# Fitting a minibinder to a glycoside hydrolase family 108 protein

The binder covers a surface of helices and loops near the target's C-terminal end, where nonpolar side chains lie among charged ones. The target is a glycoside hydrolase family 108 protein from Catalimonadaceae, possibly a single domain of it.

Target sequence: MSFETAYNHLMQFEGNYAHVKGDMGGETYKGIARRYHPHWSGWATIDEYKIKHGPLKRNHYIPDPELDQKVKAFYLANYWHEIYCSKIADERVAHLMFDFYVHSGHVGMKIVQRCVNQLLDRDVLKIDGIVGKITLNWINKIPGELLHDLIKERRRDFLEGLASRPGQSKFLKGWMRRVDSFPTLTDEAGSWV

Starting binder, 63 residues: MREFGLGPRRFRDKDEFLDHAEDQLEVFSERFDEYSDEDSTDEDYERLRNLVLRVFARRLARF

This is the structural model for those sequences.
């Protein structure tokens, strides 16, 4: 089903092991930050690996299938299930929303809700960044290609805005590569309204 | 589970395209009805239907 494909797509953009010097709990693995998720069971696996093999260098991949499954389970529980991606009828919309939620959190989901309101030309949704039953029902009433492409273009707009802030322009190419990894599904991306 | 598909597609001719467009408008109508509640209106339906028609009209002009 849909999650496996979305997860594999996401993993193209996440690095392996990294540790920010001087920041206690600054370790990350596959995008999971120890500072924010200190009780994730994958950290016990990573700690055991470090005992056996010594300190890890930047971008070290740990060849452990159990750890791979713990990473997958983390994204399934904390992102895919949190916004109910399995209840989104168009899986291309689900995949884009999943990636956007991982990348930009509730700000991304507020942008999704604004896209719904724009397509309906009225405020059918509150812009609260919480994907509940009302938001899901409106998403599922809208033709998926139309919603997908509008979300994609508003995500691009959002990231271009972030890149205009001091010191942020160096991230723009990477951010656009990620956005463009979701192909435009209509003839005109987001311009038909 | 029928997939709704507005995406680019080559068609042999105009008639094949029009058959596709008619089928997809029916799928959209069924999808809208499935998720409808007391907050959705006939105007909401017509709004979205017109957006779909605009896509198909643009593609039709390419023939």
């Amino acid at each position: 089903m849909s999650f496996e494909t979305a997860y594999n797509h996401l993993m193209q953009f996440e690095g392996n092991y990294a540790h920010v010097k001087g920041d206690m709990g600054g370790e990350t693995y596959k995008g999971i930050a120890r500072r924010y998720h200190p009780h994730w069971s994958g950290w016990a696996t990573i700690d055991e690996y470090k005992i056996k093999h010594g300190p890890l260098k930047r971008n070290h991949y740990i060849p452990d299938p159990e750890l791979d499954q713990k990473v997958k389970a983390f994204y399934l529980a904390n992102y895919w299930h949190e916004i109910y991606c399995s209840k989104i009828a168009d899986e291309r919309v689900a995949h884009l929303m999943f990636d956007f939620y991982v990348h930009s959190g509730h700000v991304g989901m507020k942008i999704v809700q604004r896209c719904v309101n724009q397509l309906l030309d009225r405020d059918v949704l509150k812009i609260d960044g919480i994907v509940g039953k009302i938001t899901l029902n409106w998403i599922n009433k809208i033709p998926g290609e139309l919603l997908h492409d509008l979300i994609k273009e508003r995500r691009r707009d959002f990231l271009e805005g972030l890149a205009s802030r001091p010191g942020q322009s160096k991230f723009l190419k990477g951010w656009m590569r990620r956005v463009d990894s979701f192909p435009t599904l209509t003839d005109e991306a987001g311009s038909w309204v | 589970m029928r997939e709704f598909g507005l995406g680019p597609r080559r068609f042999r001719d105009k008639d094949e395209f029009l058959d596709h467009a008619e089928d997809q408008l029916e799928v959209f109508s069924e999808r809208f009805d499935e998720y409808s509640d007391e907050d959705s209106t006939d105007e909401d339906y017509e709004r979205l239907r017109n957006l779909v028609l605009r896509v198909f009209a643009r593609r039709l002009a390419r023939f």

Every structure and outcome here comes from computation, not laboratory measurement. Each round mutates the baseline, the best binder so far.

## Round 1

Q: Binder D44, in helix 2, touches target L120 and W138 and forms a salt bridge with R122. Would you keep D44→A or drop it?

A: Either way; predicted binding hardly shifts, and the baseline stays. Alanine retains only the W138 contact, suggesting that the salt bridge is dispensable.

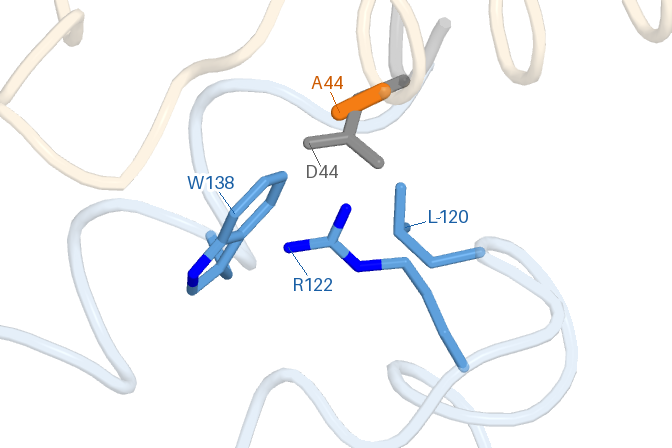
D44→A beside target L120, R122 and W138, with the old side chain gray, the new one orange and target residues blue. Here and below, any dashes link polar atoms that lie close in one sampled model; the text counts only contacts that most of the models share.

## Round 2

Q: Binder F4, in the opening loop, and F28, in helix 1, both rest on target P143. Is complex formation favoured or disfavoured by F4→W + F28→R?

A: Disfavoured in the prediction, so both are dropped. R28 still touches target P143 and pairs with E145, but W4 finds no steady contact. Lost aromatic packing may outweigh the new salt bridge, though neither mutation is tested alone.

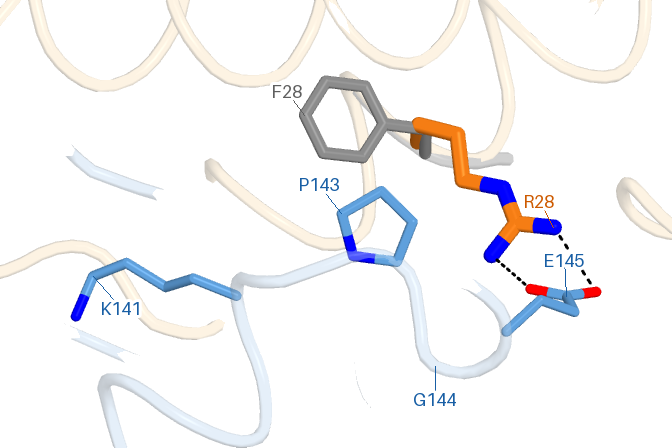
F28→R near target P143 and E145.

## Round 3

Q: Binder loop residue G5 grazes target E145, while V55 in helix 2 grazes target L146. What does G5→N + V55→L do to affinity?

A: It raises predicted affinity, and this variant becomes the baseline. L55 packs against target L146, T186 and E188. N5 remains peripheral, but nearby binder R9 gains a hydrogen bond to the target's T184 backbone. Fuller packing or a reshaped loop could be responsible.

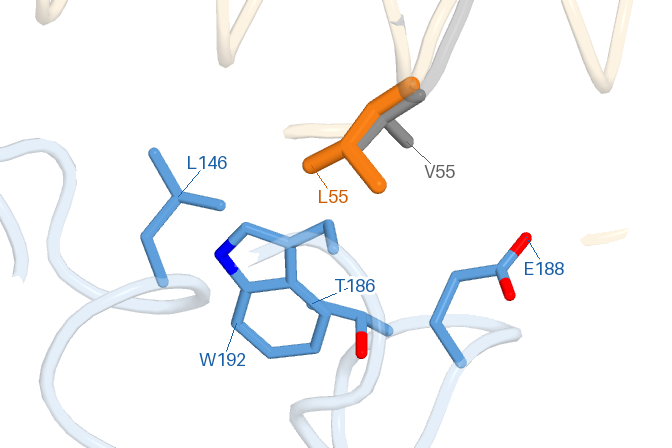
V55→L among target L146, T186, E188 and W192.

## Round 4

Q: Binder loop residue E3 touches target A89, near the like-charged D90, and V52 in helix 2 meets target P143. Could E3→L + V52→A weaken the interaction?

A: Yes, it is predicted to, so the baseline stays. The pose shifts, L3 has no steady partner, and A52 only brushes target L146. Alanine may be too small to cover P143, although either mutation could contribute.

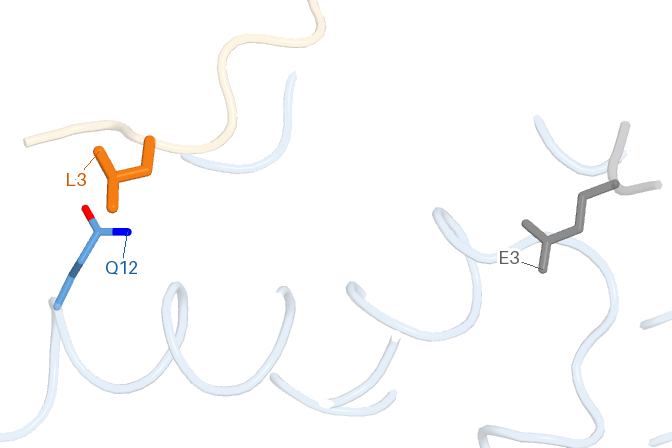
E3→L with target Q12, the old binder laid onto the new pose.

## Round 5

Q: In binder helix 2, L51 touches target W192, and L55 touches target L146, T186 and E188. Is L51→E + L55→K a stronger binder than the baseline, or a weaker one?

A: A far weaker one, as modelled, and it is discarded. No reliable pose emerges. Putting two charges against partly nonpolar surface plausibly costs too much, since they must shed water to fit.

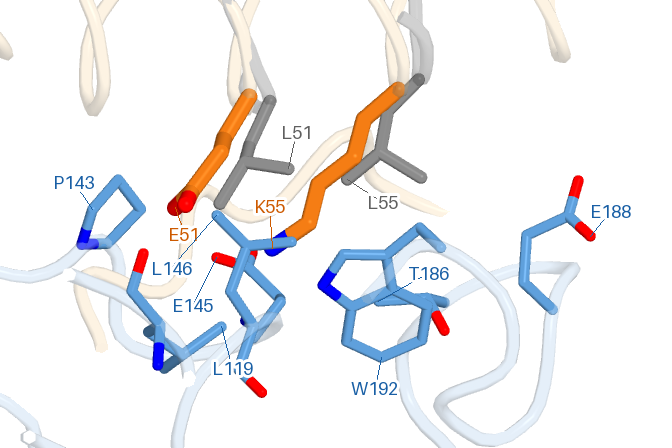
L51→E + L55→K laid onto the baseline's pose, near target L146, T186, E188 and W192.

## Round 6

Q: Binder loop residue D39 makes a backbone hydrogen bond with target R122. R47, in helix 2, bonds to the target's L119 backbone and touches L120 and D121. What is the predicted effect of D39→H + R47→K on binding?

A: Neutral, so the baseline stands. H39 keeps the backbone bond and adds contact with target I134, while K47 holds only L120. Gains and losses may cancel.

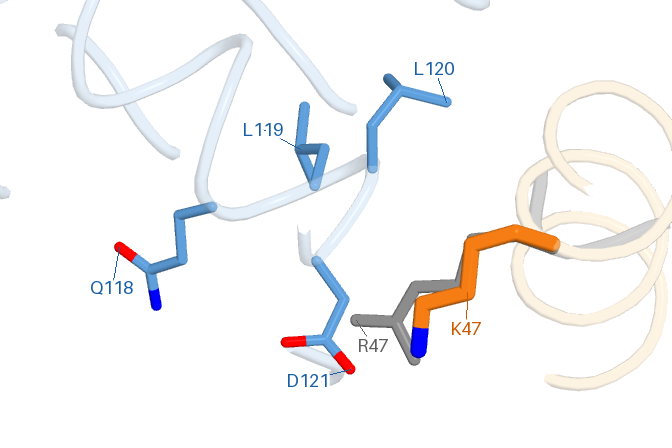
R47→K beside target Q118, L119, L120 and D121.

## Round 7

Q: Binder N5 skims target E145, and L55 lies against target L146, T186 and E188. Would you keep or drop N5→S + L55→V?

A: Either would do; computed binding is similar, and N5 and L55 stay. S5 still skims E145, while V55 meets target L146 and W192. Valine suffices here, so round 3's gain may owe something to replacing glycine at position 5.

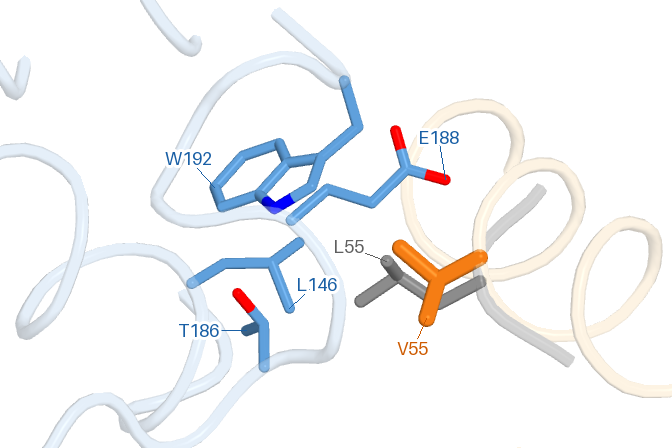
L55→V among target L146, T186, E188 and W192.

## Round 8

Q: Binder R47 bonds to the target's L119 backbone and leans on L120 and D121. Does R47→Q favour or disfavour complex formation?

A: Neither, by prediction, and R47 stays. Glutamine preserves the backbone bond and the L120 contact, apparently enough in this baseline.

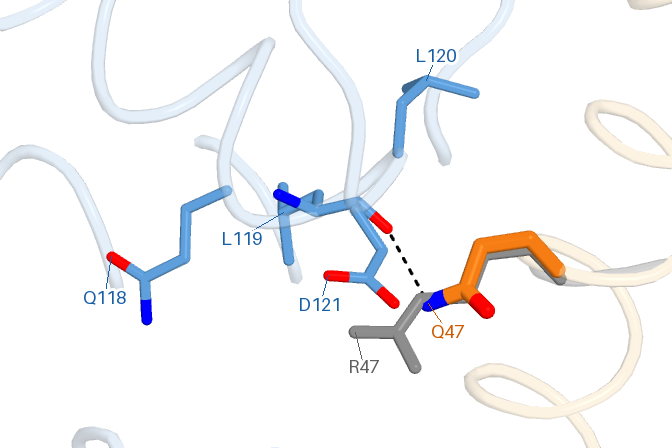
R47→Q beside target Q118, L119, L120 and D121.

## Round 9

Q: Binder E3 sits against target A89, close to the acidic D90. What does E3→L alone do to affinity?

A: It leaves predicted affinity about the same, and E3 stays. Leucine touches both target residues, but removing the like charge brings no evident benefit. This points to V52→A, alone or in combination, as the problem in round 4.

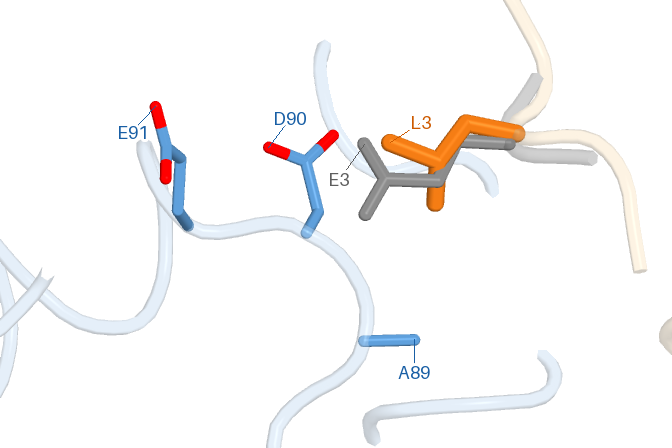
E3→L near target A89, D90 and E91.

## Round 10

Q: Binder R31, in helix 1, only just reaches target A89 and N140. Could R31→F weaken the interaction?

A: Yes, the predicted loss is large, and it is dropped. F31 packs against target N140, while binder Y35 loses contact with target N137. A ring may suit this polar spot poorly, but these small changes do not explain so large a loss.

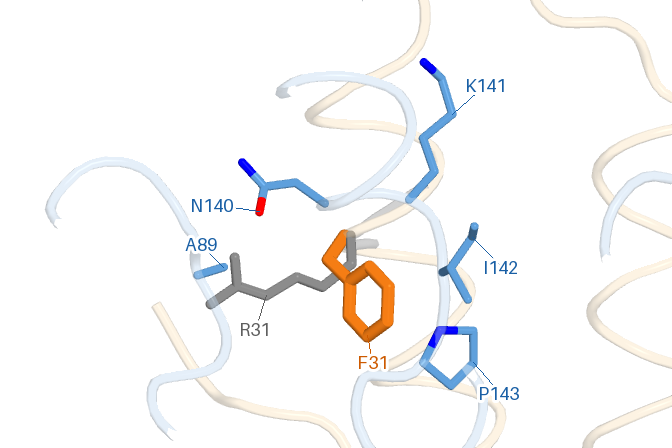
R31→F near target A89, N140 and I142.

## Round 11

Q: Start again from binder R31 and its faint contact with target A89 and N140. Does R31→Q give a stronger binder or a weaker one?

A: A stronger one in the prediction, and it becomes the baseline. Q31 hydrogen-bonds to the backbone of target N140 and I142. Its amide seems to have the right reach for groups that arginine does not engage and phenylalanine cannot bond to.

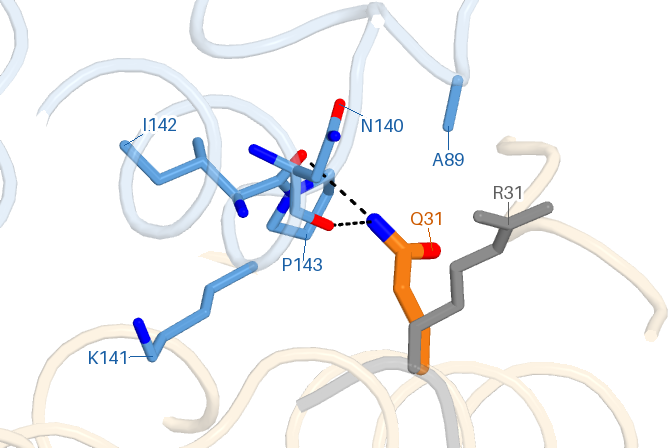
R31→Q near target A89, N140 and I142.

## Round 12

Q: Binder N5 lightly touches target E145, and F32 in helix 1 lies against target K141. How does N5→K + F32→D affect predicted binding?

A: Negatively, and by a wide margin, so the baseline stays. The variant cannot be placed reliably. Aspartate might seem a partner for lysine, but K141's hydrocarbon stretch may prefer a ring. N5→K could share the blame.

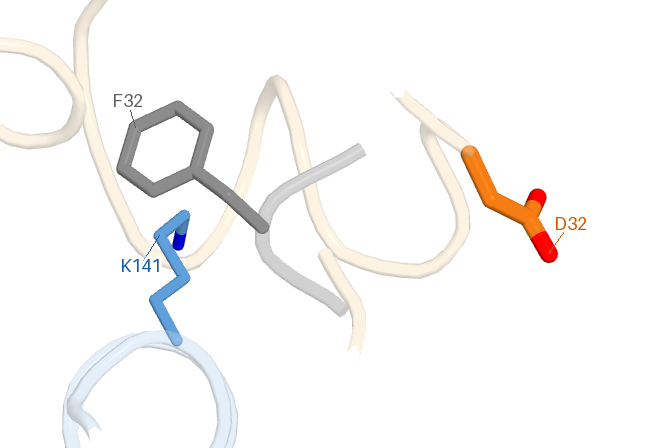
F32→D beside target K141, the variant laid onto the baseline's pose.

## Round 13

Q: Binder R47 now bonds to the backbone of target Q118 and L119 and packs along L119, L120 and D121. Would you keep R47→Q or drop it?

A: Drop it; predicted binding suffers greatly. Q47 retains only L120, and the binder's opening loop changes contacts, with M1 meeting target N140, K141 and I142. Only position 31 differs from round 8, so tolerance at position 47 appears to depend on it.

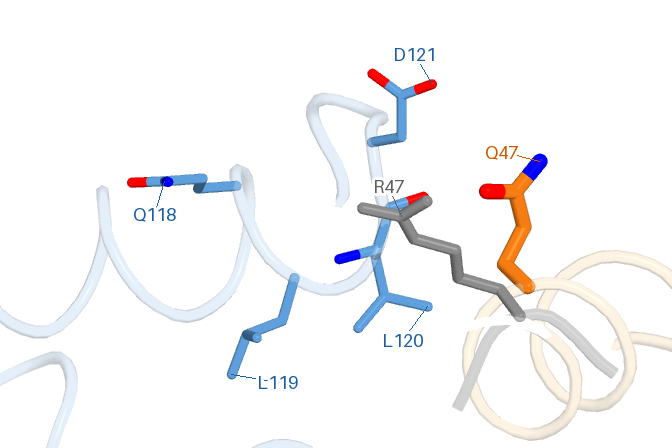
R47→Q with target Q118, L119, L120 and D121.

## Round 14

Q: Binder G7, in the opening loop, has no steady target contact. Is complex formation favoured or disfavoured by G7→E?

A: Strongly disfavoured, as computed, so G7 stays. E7 finds no steady partner either, while binder E3, L6 and R9 lose contacts with target A89, T186 and T184, respectively. Glycine may allow a backbone shape that positions its neighbours.

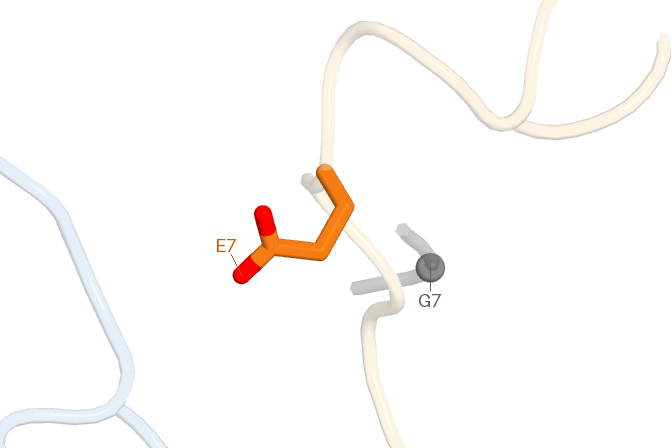
G7→E, the old binder laid onto the new pose, with no target residue close enough to draw.

## Round 15

Q: Binder D39, between the helices, makes a backbone hydrogen bond with target R122. What does D39→E do to affinity?

A: Predicted affinity barely moves, and D39 stays. Glutamate keeps the bond, as histidine does, probably because a backbone interaction asks little of the side chain.

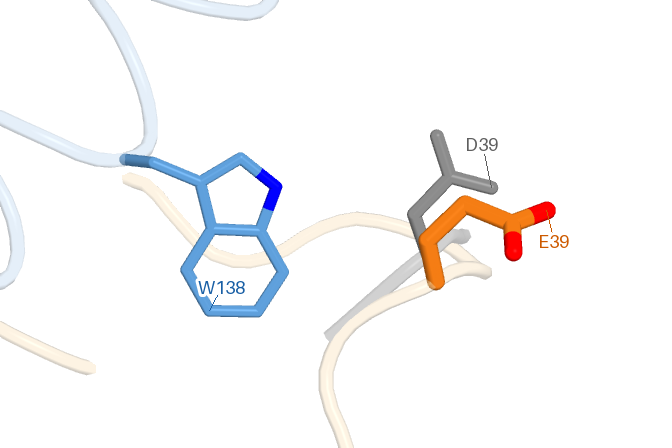
D39→E near target W138.

## What this target wants

The best design carries G5→N + R31→Q + V55→L. It is predicted to bind far better than the start, with a confidently modelled interface.

Final binder: MREFNLGPRRFRDKDEFLDHAEDQLEVFSEQFDEYSDEDSTDEDYERLRNLVLRLFARRLARF

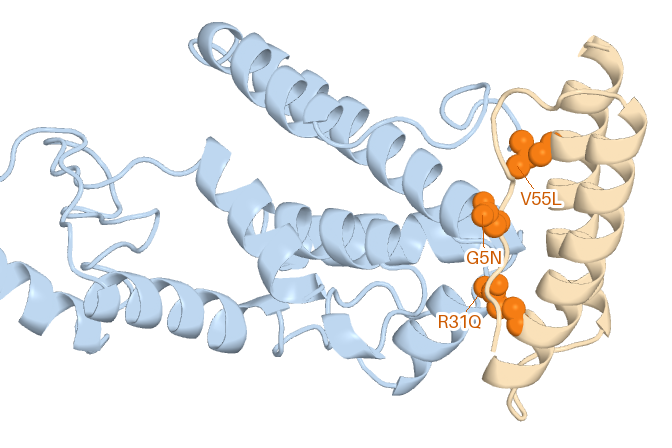
The final complex, target pale blue and binder pale orange, with side chains that differ from the start as orange spheres.

The predictions favour a nonpolar centre: binder F4, F28 and V52 around target P143, F32 against target K141, and leucine or valine at position 55 against target L146. Most of this evidence comes from paired mutations. Among polar positions, they favour glutamine at 31 and, alongside it, arginine at 47, both bonding to the target's backbone. Binder R9, R59 and R62 pair with target D187, although their importance is untested.

Binder positions 3, 39 and 44 tolerate the single mutations tried. The predictions argue against phenylalanine at 31 and glutamate in place of G7. With less certainty about individual positions, they also discourage shrinking V52 or putting charges at 28, 32, 51 and 55.